Researcher: A tryptophan sits on a helix at one end of this site, on a TT1561-like metallophosphoesterase domain protein from Thermus. The binder is an 80-residue minibinder.

The target sequence is MRRTVRYILATSNPMGDLEALEKFVRIAPDTGADAIALIGNLMPKTAKSRDYAAFFRILSEAHLPTAYIPGPEDAPIWEYLREAANVELVHPQMRNVHETFTFWRGPYLVAGVGGEITDEGEPEEEEALRYPAWVAEYHLKALWELKDYPKIFLFHTMPYHKGLGEAGSHEVAHLVKTHNPLLVLVAGKGQKHEILGASWVVVPGDLSEGEYSLLDLKARKLETGNVR

The starting design is NEFLDEVEELLGLAFKAIKMFMRYAKSKEQVLDFFDELFDKLIEVVVEKAKIYGVDPEEVKEVLEEKKEEAKKELERILR

Folding the sequences together gives this model.
């Protein structure tokens, strides 16, 4: 019996720490999570297809709807894309949402833009994944062709908000305010959350520090944890 | 029919992935290699599902190999 997604287990930046990933996956049954959100960086820059294959195989053991995006270090992007596609054929509940979307029961439109969202410049995907804000806007704007579903966004780059610290991107904050998602998940150390406009913005934590969070989407409550 | 619905879903996922990869690939050879790899994985998955649903796996494989060949020709035409 499939239920509306309410509890989301989330983390960011596993950086190829497969032991931490295994621990993260292993706690999913005990949390009552309905879905998993994983924000890159999945791997360090030295990773190959076989490393991504091992990563996605471990992630698949959660047996939950799972959405993910690459981070800046997941360059060049084709190793990520190749192995994400392969695992998704075997486990269709697992979905890359970088510059695309999927649906979770609710329904929720789950979409994202991975890598670093920069203020300006040209897209890059060789040395690091970097996308100027206009590229991110282009992909998010395409979602308006769909029925107006409640939206969940995954970004690596944190939006600017006084309560989230001083380092956030004003361009990402503008994207959030323009598209008015229900939830935004972003990468970062230190679990925290804020309201930006009408949007709930959550930093679920950095798995390289062992951090993760369980989100209650209905109550807008964050339960933090650490796999270590 | 549940089997055919699942096959249609898997085909959709595969073509979506190929379209995404085409936006990032540096050469048509890279796209064609990815297409071959992914479509062969698709065939493997569908053949296993055929066994579960009691559908002849060898017939399914033969049909999908023919569709792979047809889809590859169309992809080559698009890529020039």
């Amino acid at each position: 019996m499939r239920r509306t997604v309410r509890y989301i287990l989330a983390t960011s930046n596993p950086m190829g720490d497969l032991e931490a990933l295994e621990k993260f996956v292993r706690i999913a049954p005990d949390t009552g999570a309905d879905a998993i959100a994983l924000i890159g960086n999945l791997m360090p820059k030295t990773a190959k297809s076989r490393d991504y294959a091992a990563f996605f195989r471990i992630l698949s053991e959660a047996h939950l709807p799972t959405a993910y995006i690459p981070g800046p270090e997941d360059a060049p992007i084709w190793e990520y894309l190749r192995e994400a596609a392969n695992v998704e054929l075997v486990h269709p509940q697992m979905r890359n949402v970088h510059e695309t979307f999927t649906f979770w029961r609710g329904p929720y439109l789950v979409a994202g833009v991975g890598g670093e969202i920069t203020d300006e410049g040209e897209p890059e995907e060789e040395e690091a994944l970097r996308y100027p804000a206009w590229v991110a806007e282009y992909h998010l704007k395409a979602l308006w062709e769909l029925k107006d579903y409640p939206k969940i966004f995954l970004f690596h780059t944190m939006p600017y908000h006084k309560g989230l610290g001083e380092a956030g991107s004003h361009e990402v904050a503008h994207l959030v305010k323009t598209h008015n998602p229900l939830l935004v998940l972003v990468a970062g150390k230190g679990q925290k959350h804020e309201i930006l406009g009408a949007s709930w913005v959550v930093v679920p934590g950095d798995l390289s520090e062992g951090e993760y969070s369980l989100l209650d989407l209905k109550a807008r409550k964050l339960e933090t944890g650490n796999v270590r | 029919n549940e089997f055919l619905d699942e096959v249609e879903e898997l085909l959709g996922l595969a073509f979506k992935a190929i379209k995404m990869f085409m936006r990032y690939a540096k050469s048509k050879e890279q796209v064609l290699d990815f297409f071959d790899e992914l479509f062969d994985k698709l065939i493997e998955v569908v053949v296993e599902k055929a066994k579960i649903y009691g559908v002849d796996p060898e017939e399914v494989k033969e049909v999908l190999e023919e569709k792979k060949e047809e889809a590859k020709k169309e992809l080559e035409r698009i890529l020039r």

How do they meet?

Modeller: The binder's first two helices lie across a target surface running from that tryptophan, Trp78, past Leu81 and Ala85 to Leu89, with Arg82, Glu88, Arg95 and Glu99 alongside. Every structure and change in binding here is computed, not measured.

Researcher: Is binding preserved in the binder's Phe21Glu+Arg23Leu variant?

Modeller: No, it's predicted to fall sharply, and no reliable complex emerges. Phe21 rests against the target's Trp78 and Leu81, while Arg23 forms a salt bridge and a backbone hydrogen bond with target Glu99. Putting charge on a nonpolar patch and removing a charge pair could each be costly.

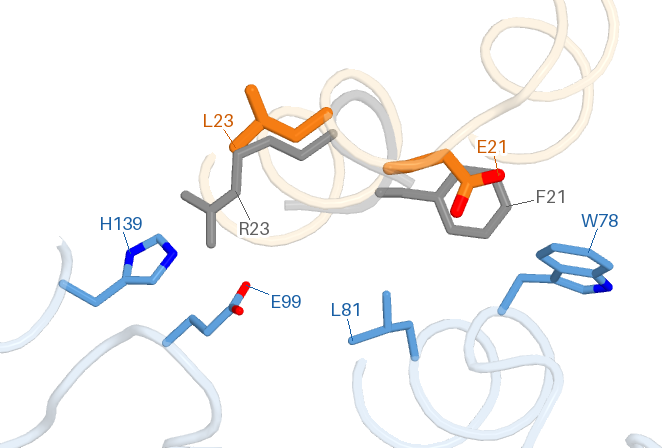
Phe21Glu+Arg23Leu, overlaid on the earlier pose near target Trp78, Leu81 and Glu99, with old side chains gray, new ones orange and target residues blue. These views use one predicted model apiece and draw its polar contacts as dashes; the description keeps to bonds found in a majority of the models.

Researcher: Does Leu10Val+Glu37Arg+Leu38Phe enhance affinity over the working design?

Modeller: No, predicted affinity is greatly diminished, with the binder's placement uncertain. Leu10 and Leu38 both touch target Leu89, and Glu37 pairs with target Arg82. Arginine at 37 would turn that attraction into repulsion, though either leucine substitution may also contribute.

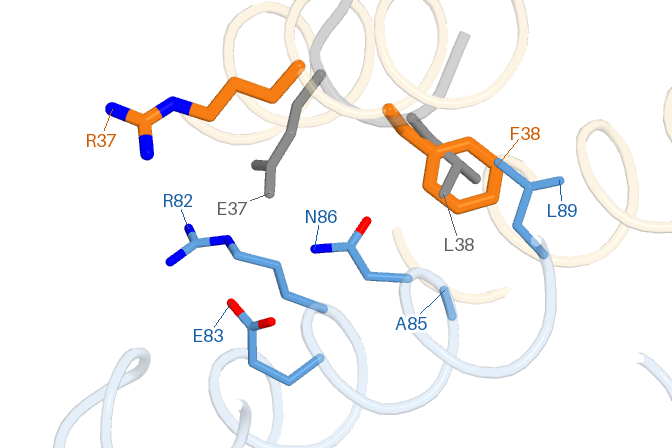
Leu38Phe and Glu37Arg with target Arg82, Ala85, Asn86 and Leu89.

Researcher: What is the expected affinity change for Ala17Arg+Tyr24His+Glu62Arg?

Modeller: An increase, so this becomes the working design. Ala17 only grazes target Ala85; arginine packs against it and pairs with target Glu88, despite nearing the target's positive Arg95. His24 keeps tyrosine's contacts with target Ile77, Leu81 and Glu99, gives up those with His98, Glu125 and Tyr131, and adds a backbone hydrogen bond to Trp78. Position 62 has no lasting target contact. The new salt bridge may help, but its effect isn't isolated.

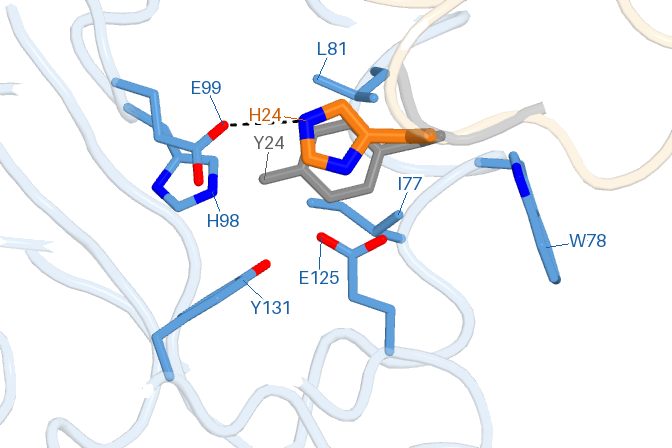
Tyr24His among target Ile77, Trp78, Leu81, Glu99 and Tyr131.

Researcher: What does Leu10Ile+Lys26Leu do to the strength of the complex?

Modeller: Nothing notable in the prediction, and the working design stands. Leu26 lies against target Trp78 just as lysine does, suggesting that either side chain's carbons can serve. Ile10 makes less contact with target Leu89 than leucine, and the binder's Leu42 loses its contact there, apparently at little net cost.

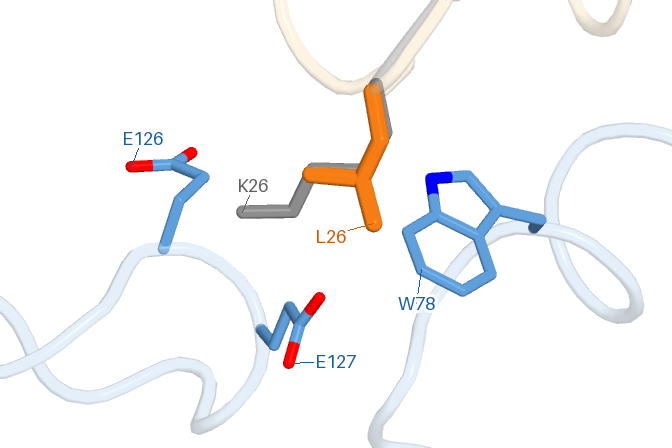
Lys26Leu beside target Trp78, Glu126 and Glu127.

Researcher: Does binding hold up with Met20Tyr+Leu38Phe?

Modeller: No, it's predicted to be reduced, so neither is kept. Tyr20 retains methionine's contact with target Leu81 and trades Thr100 for hydrogen bonds to Glu99 and the His98 backbone. Phe38 adds target Asn86 to its contacts with Ala85 and Leu89. However, the binder's Arg23 loses its salt bridge, and Leu13 and Glu37 lose packing. The larger rings may disturb the surrounding fit.

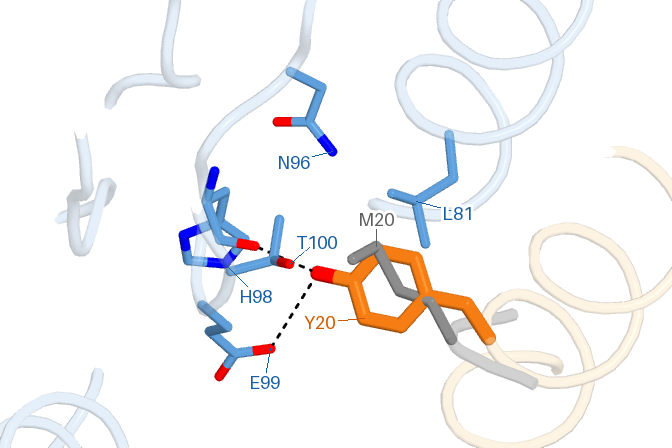
Met20Tyr near target Leu81, His98, Glu99 and Thr100.

Researcher: Is affinity enhanced by Phe34Glu+Val45Met?

Modeller: No, the predicted loss is large, and the binder finds no convincing position. Phe34 covers target Arg82 and Ala85, whereas Val45 only brushes target Leu89 and Val90. Glutamate might seem a good partner for arginine, but it probably can't replace the ring's broad nonpolar surface.

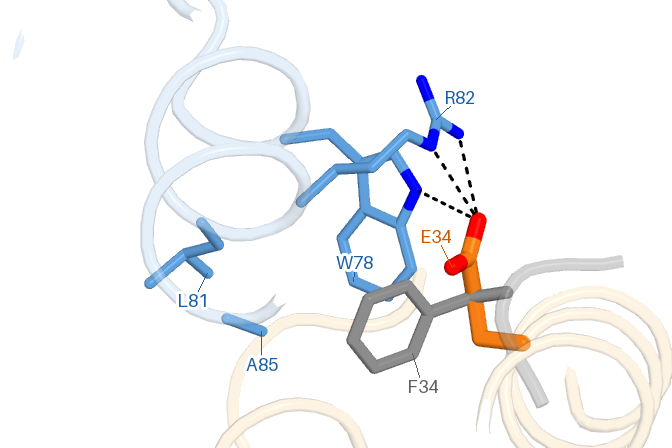
Phe34Glu with target Trp78, Leu81, Arg82 and Ala85.

Researcher: What change is expected from Leu10Gly+Leu42Ile?

Modeller: A steep decrease in predicted affinity, with no dependable binding geometry. Both leucines touch target Leu89. Glycine removes one side chain and tends to destabilize helices, while isoleucine branches closer to the backbone. Either could loosen that cluster.

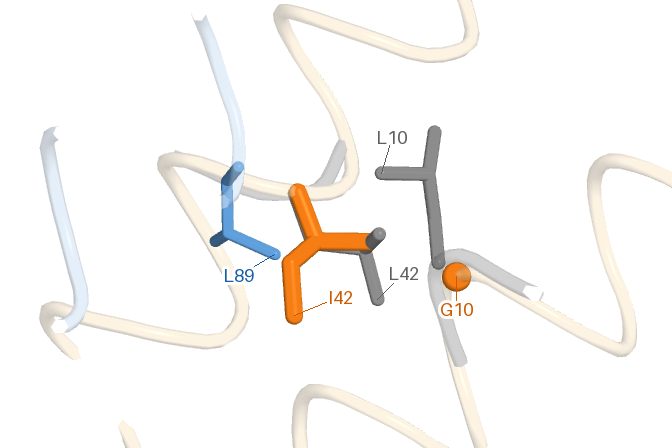
Leu10Gly+Leu42Ile, overlaid on the earlier pose around target Leu89.

Researcher: How does Ala25Met+Phe34Gln affect the complex?

Modeller: It's predicted to weaken it greatly, leaving the arrangement unresolved. Ala25 sits in a binder loop, just within reach of target Trp78, and Phe34 again gives up its ring over target Arg82 and Ala85. Neutral glutamine accompanies a large loss just as glutamate does, which suggests the ring matters, although both come with a second substitution.

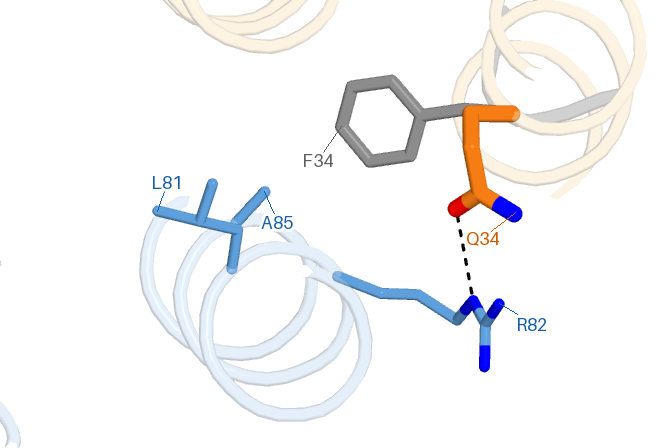
Phe34Gln beside target Leu81, Arg82 and Ala85.

Researcher: Is binding preserved with Leu42Val+Val45Ser?

Modeller: No, it's much reduced in the prediction. Val42 still meets target Leu89, Ser45 loses valine's faint contact with target Val90, and the binder's Lys41 comes away from Leu89. These modest shifts don't fully explain the drop. Smaller side chains that are less suited to a helix may also unsettle the binder itself.

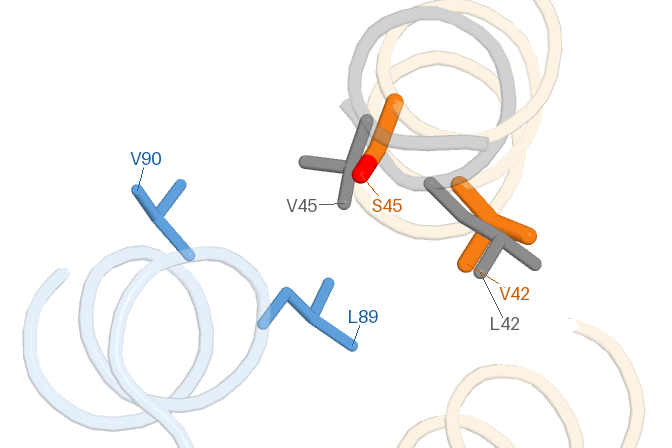
Leu42Val+Val45Ser next to target Leu89 and Val90.

Researcher: Does Gln30Met+Lys41Leu enhance affinity?

Modeller: Yes, predicted affinity is enhanced, and both are carried forward. Met30 keeps glutamine's contact with target Trp78 but offers a less polar surface. Lys41 touches only target Leu89, whereas leucine also reaches Asn86 and Val90. Better nonpolar coverage at either end of the site could account for the gain.

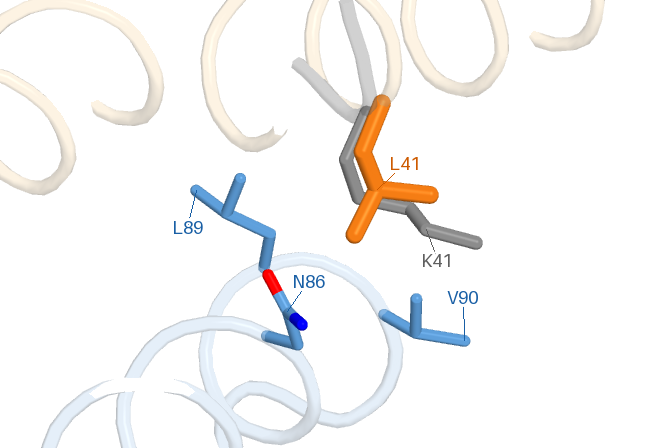
Lys41Leu against target Asn86, Leu89 and Val90.

Researcher: What is the expected affinity change for Arg17Asn+Met20Leu?

Modeller: An increase, and both join the working design. Asn17 stays against target Ala85, replaces the salt bridge to Glu88 with a hydrogen bond, and removes a positive charge near Arg95. The binder's Lys16 now pairs with Glu88 instead. Leu20 keeps target Leu81 but leaves Thr100, and the binder's Arg23 gains a hydrogen bond to the Glu99 backbone. Keeping Glu88 paired with less repulsion is a plausible benefit.

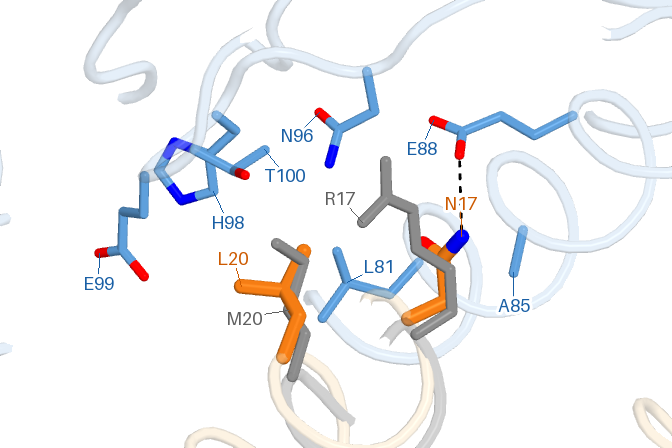
Arg17Asn+Met20Leu near target Leu81, Ala85, Glu88, Glu99 and Thr100.

Researcher: What does Glu9Lys+Leu20Val+Leu42Ile do to the complex?

Modeller: It weakens the modelled binding severely, and no placement is trustworthy. Glu9 pairs with target Arg95, which lysine would repel. Valine may be too short to replace Leu20 against target Leu81, and isoleucine reshapes the contact with target Leu89. Any of them could contribute.

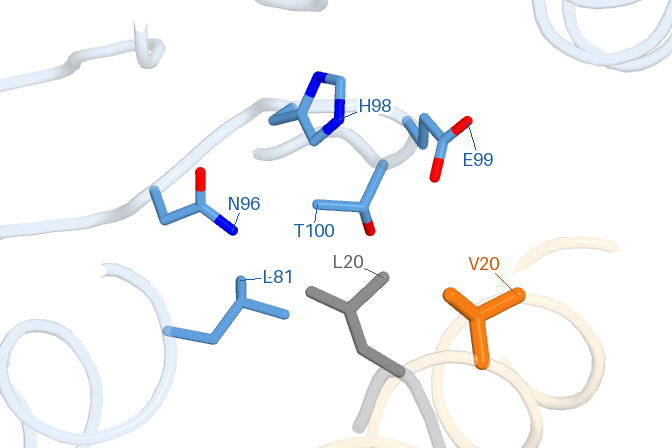
Leu20Val near target Leu81, His98, Glu99 and Thr100.

Researcher: Is binding preserved with Leu10Trp+Leu20Phe?

Modeller: No, a large reduction is predicted. Despite its size, Trp10 makes less contact with target Leu89 than leucine. Phe20 touches target Glu99 as well as Leu81, but the binder's Arg23 loses its hydrogen bond to the Glu99 backbone, and His24 loses packing against target Glu125. Extra bulk seems to displace neighbouring contacts.

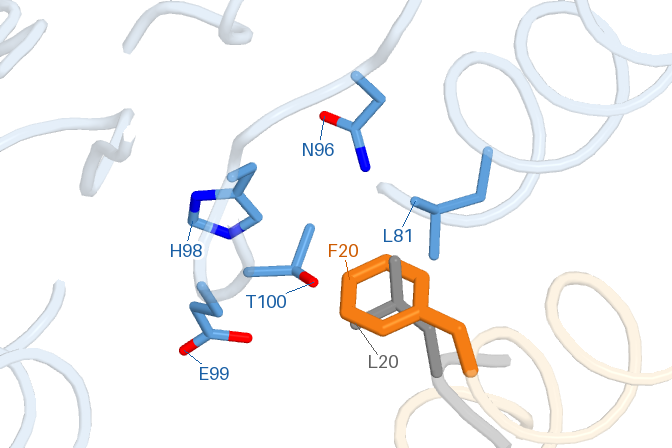
Leu20Phe with target Leu81, His98, Glu99 and Thr100.

Researcher: Does Lys16His+Leu20Tyr+His24Ser enhance affinity?

Modeller: No, predicted affinity is far lower. His16 gives up the salt bridge to target Glu88. Ser24 only skims target Ile77 and Leu81 and lacks histidine's hydrogen bonds to Glu99 and Glu125. Tyr20 adds contacts with target His98 and Glu99, but these apparently don't compensate, and the binder's Arg23 again loses its backbone hydrogen bond.

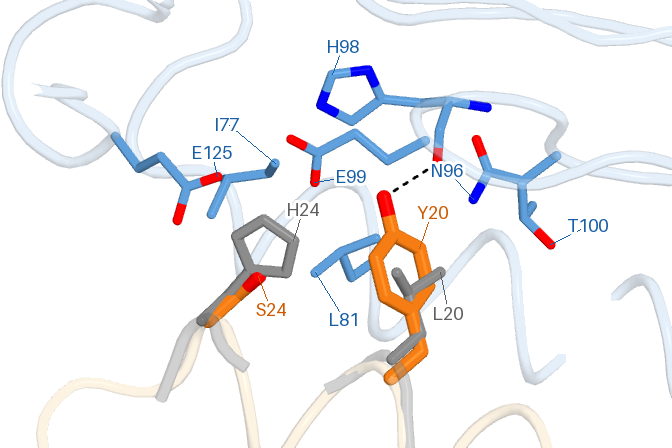
His24Ser and Leu20Tyr among target Ile77, Leu81, His98, Glu99 and Glu125.

Researcher: What is the expected change for Leu10Lys+His24Tyr?

Modeller: A large decrease in predicted affinity. Lys10 swaps packing on target Leu89 for a hydrogen bond to its backbone. Tyr24 keeps histidine's packing and its hydrogen bond to target Glu99, but not the one to Glu125. The binder's Lys16 also loses target Glu88, and Phe21 loses Leu81. The starting design accommodates tyrosine here, so lysine may be the bigger problem, but the two aren't separated.

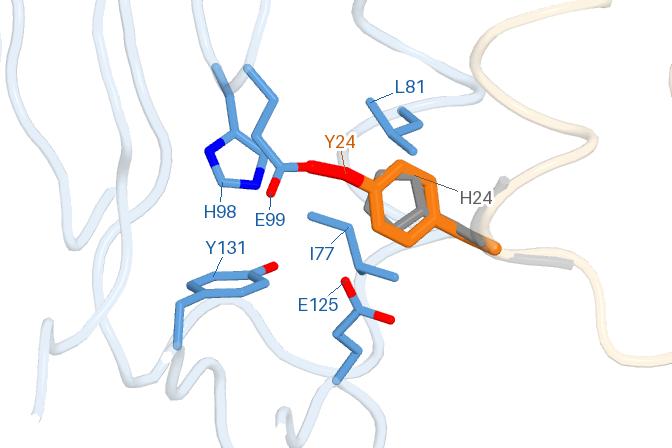
His24Tyr with target Ile77, Leu81, Glu99, Glu125 and Tyr131.

Researcher: Which design is best overall?

Modeller: The one from the Arg17Asn+Met20Leu trial, which has a confidently modelled interface and far better predicted binding than the start. Relative to the start, it carries Ala17Asn+Met20Leu+Tyr24His+Gln30Met+Lys41Leu+Glu62Arg.

Its sequence is NEFLDEVEELLGLAFKNIKLFMRHAKSKEMVLDFFDELFDLLIEVVVEKAKIYGVDPEEVKRVLEEKKEEAKKELERILR

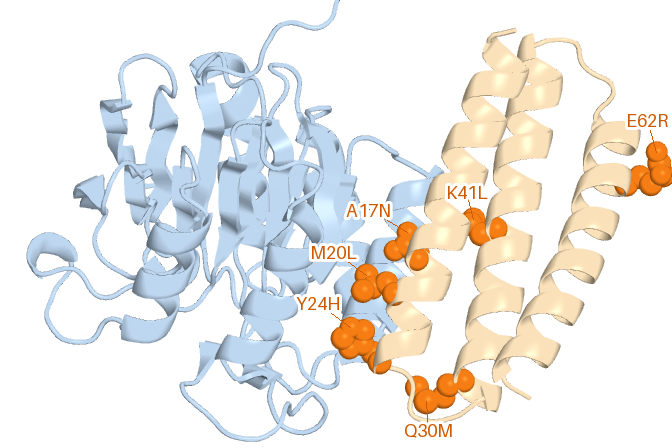
The final complex, with the target pale blue, the binder pale orange and side chains that differ from the start as orange spheres.

Researcher: What does this target want from a binder?

Modeller: The predictions favor two nonpolar clusters with polar partners alongside, though every trial combines substitutions, so preferences at single positions are inferences. At one end, the binder's Leu20, Phe21 and Met30 cover target Trp78 and Leu81. At the other, leucines at 10, 38, 41 and 42 surround target Leu89, with isoleucine tolerated at 10. Between them, Phe34 lies over target Arg82 and Ala85.

Around these, the predictions favor acidic residues at binder positions 9 and 37, facing target Arg95 and Arg82, and basic ones at 16 and 23, facing target Glu88 and Glu99. The binder's Asn17 and His24 each combine packing with hydrogen bonding.

They disfavor reversing those charges, placing polar side chains at 21 or 34, and putting aromatic rings at 20 or 38. They also argue against valine or isoleucine at 42, valine at 20, serine at 24, and small, bulky or charged replacements for Leu10.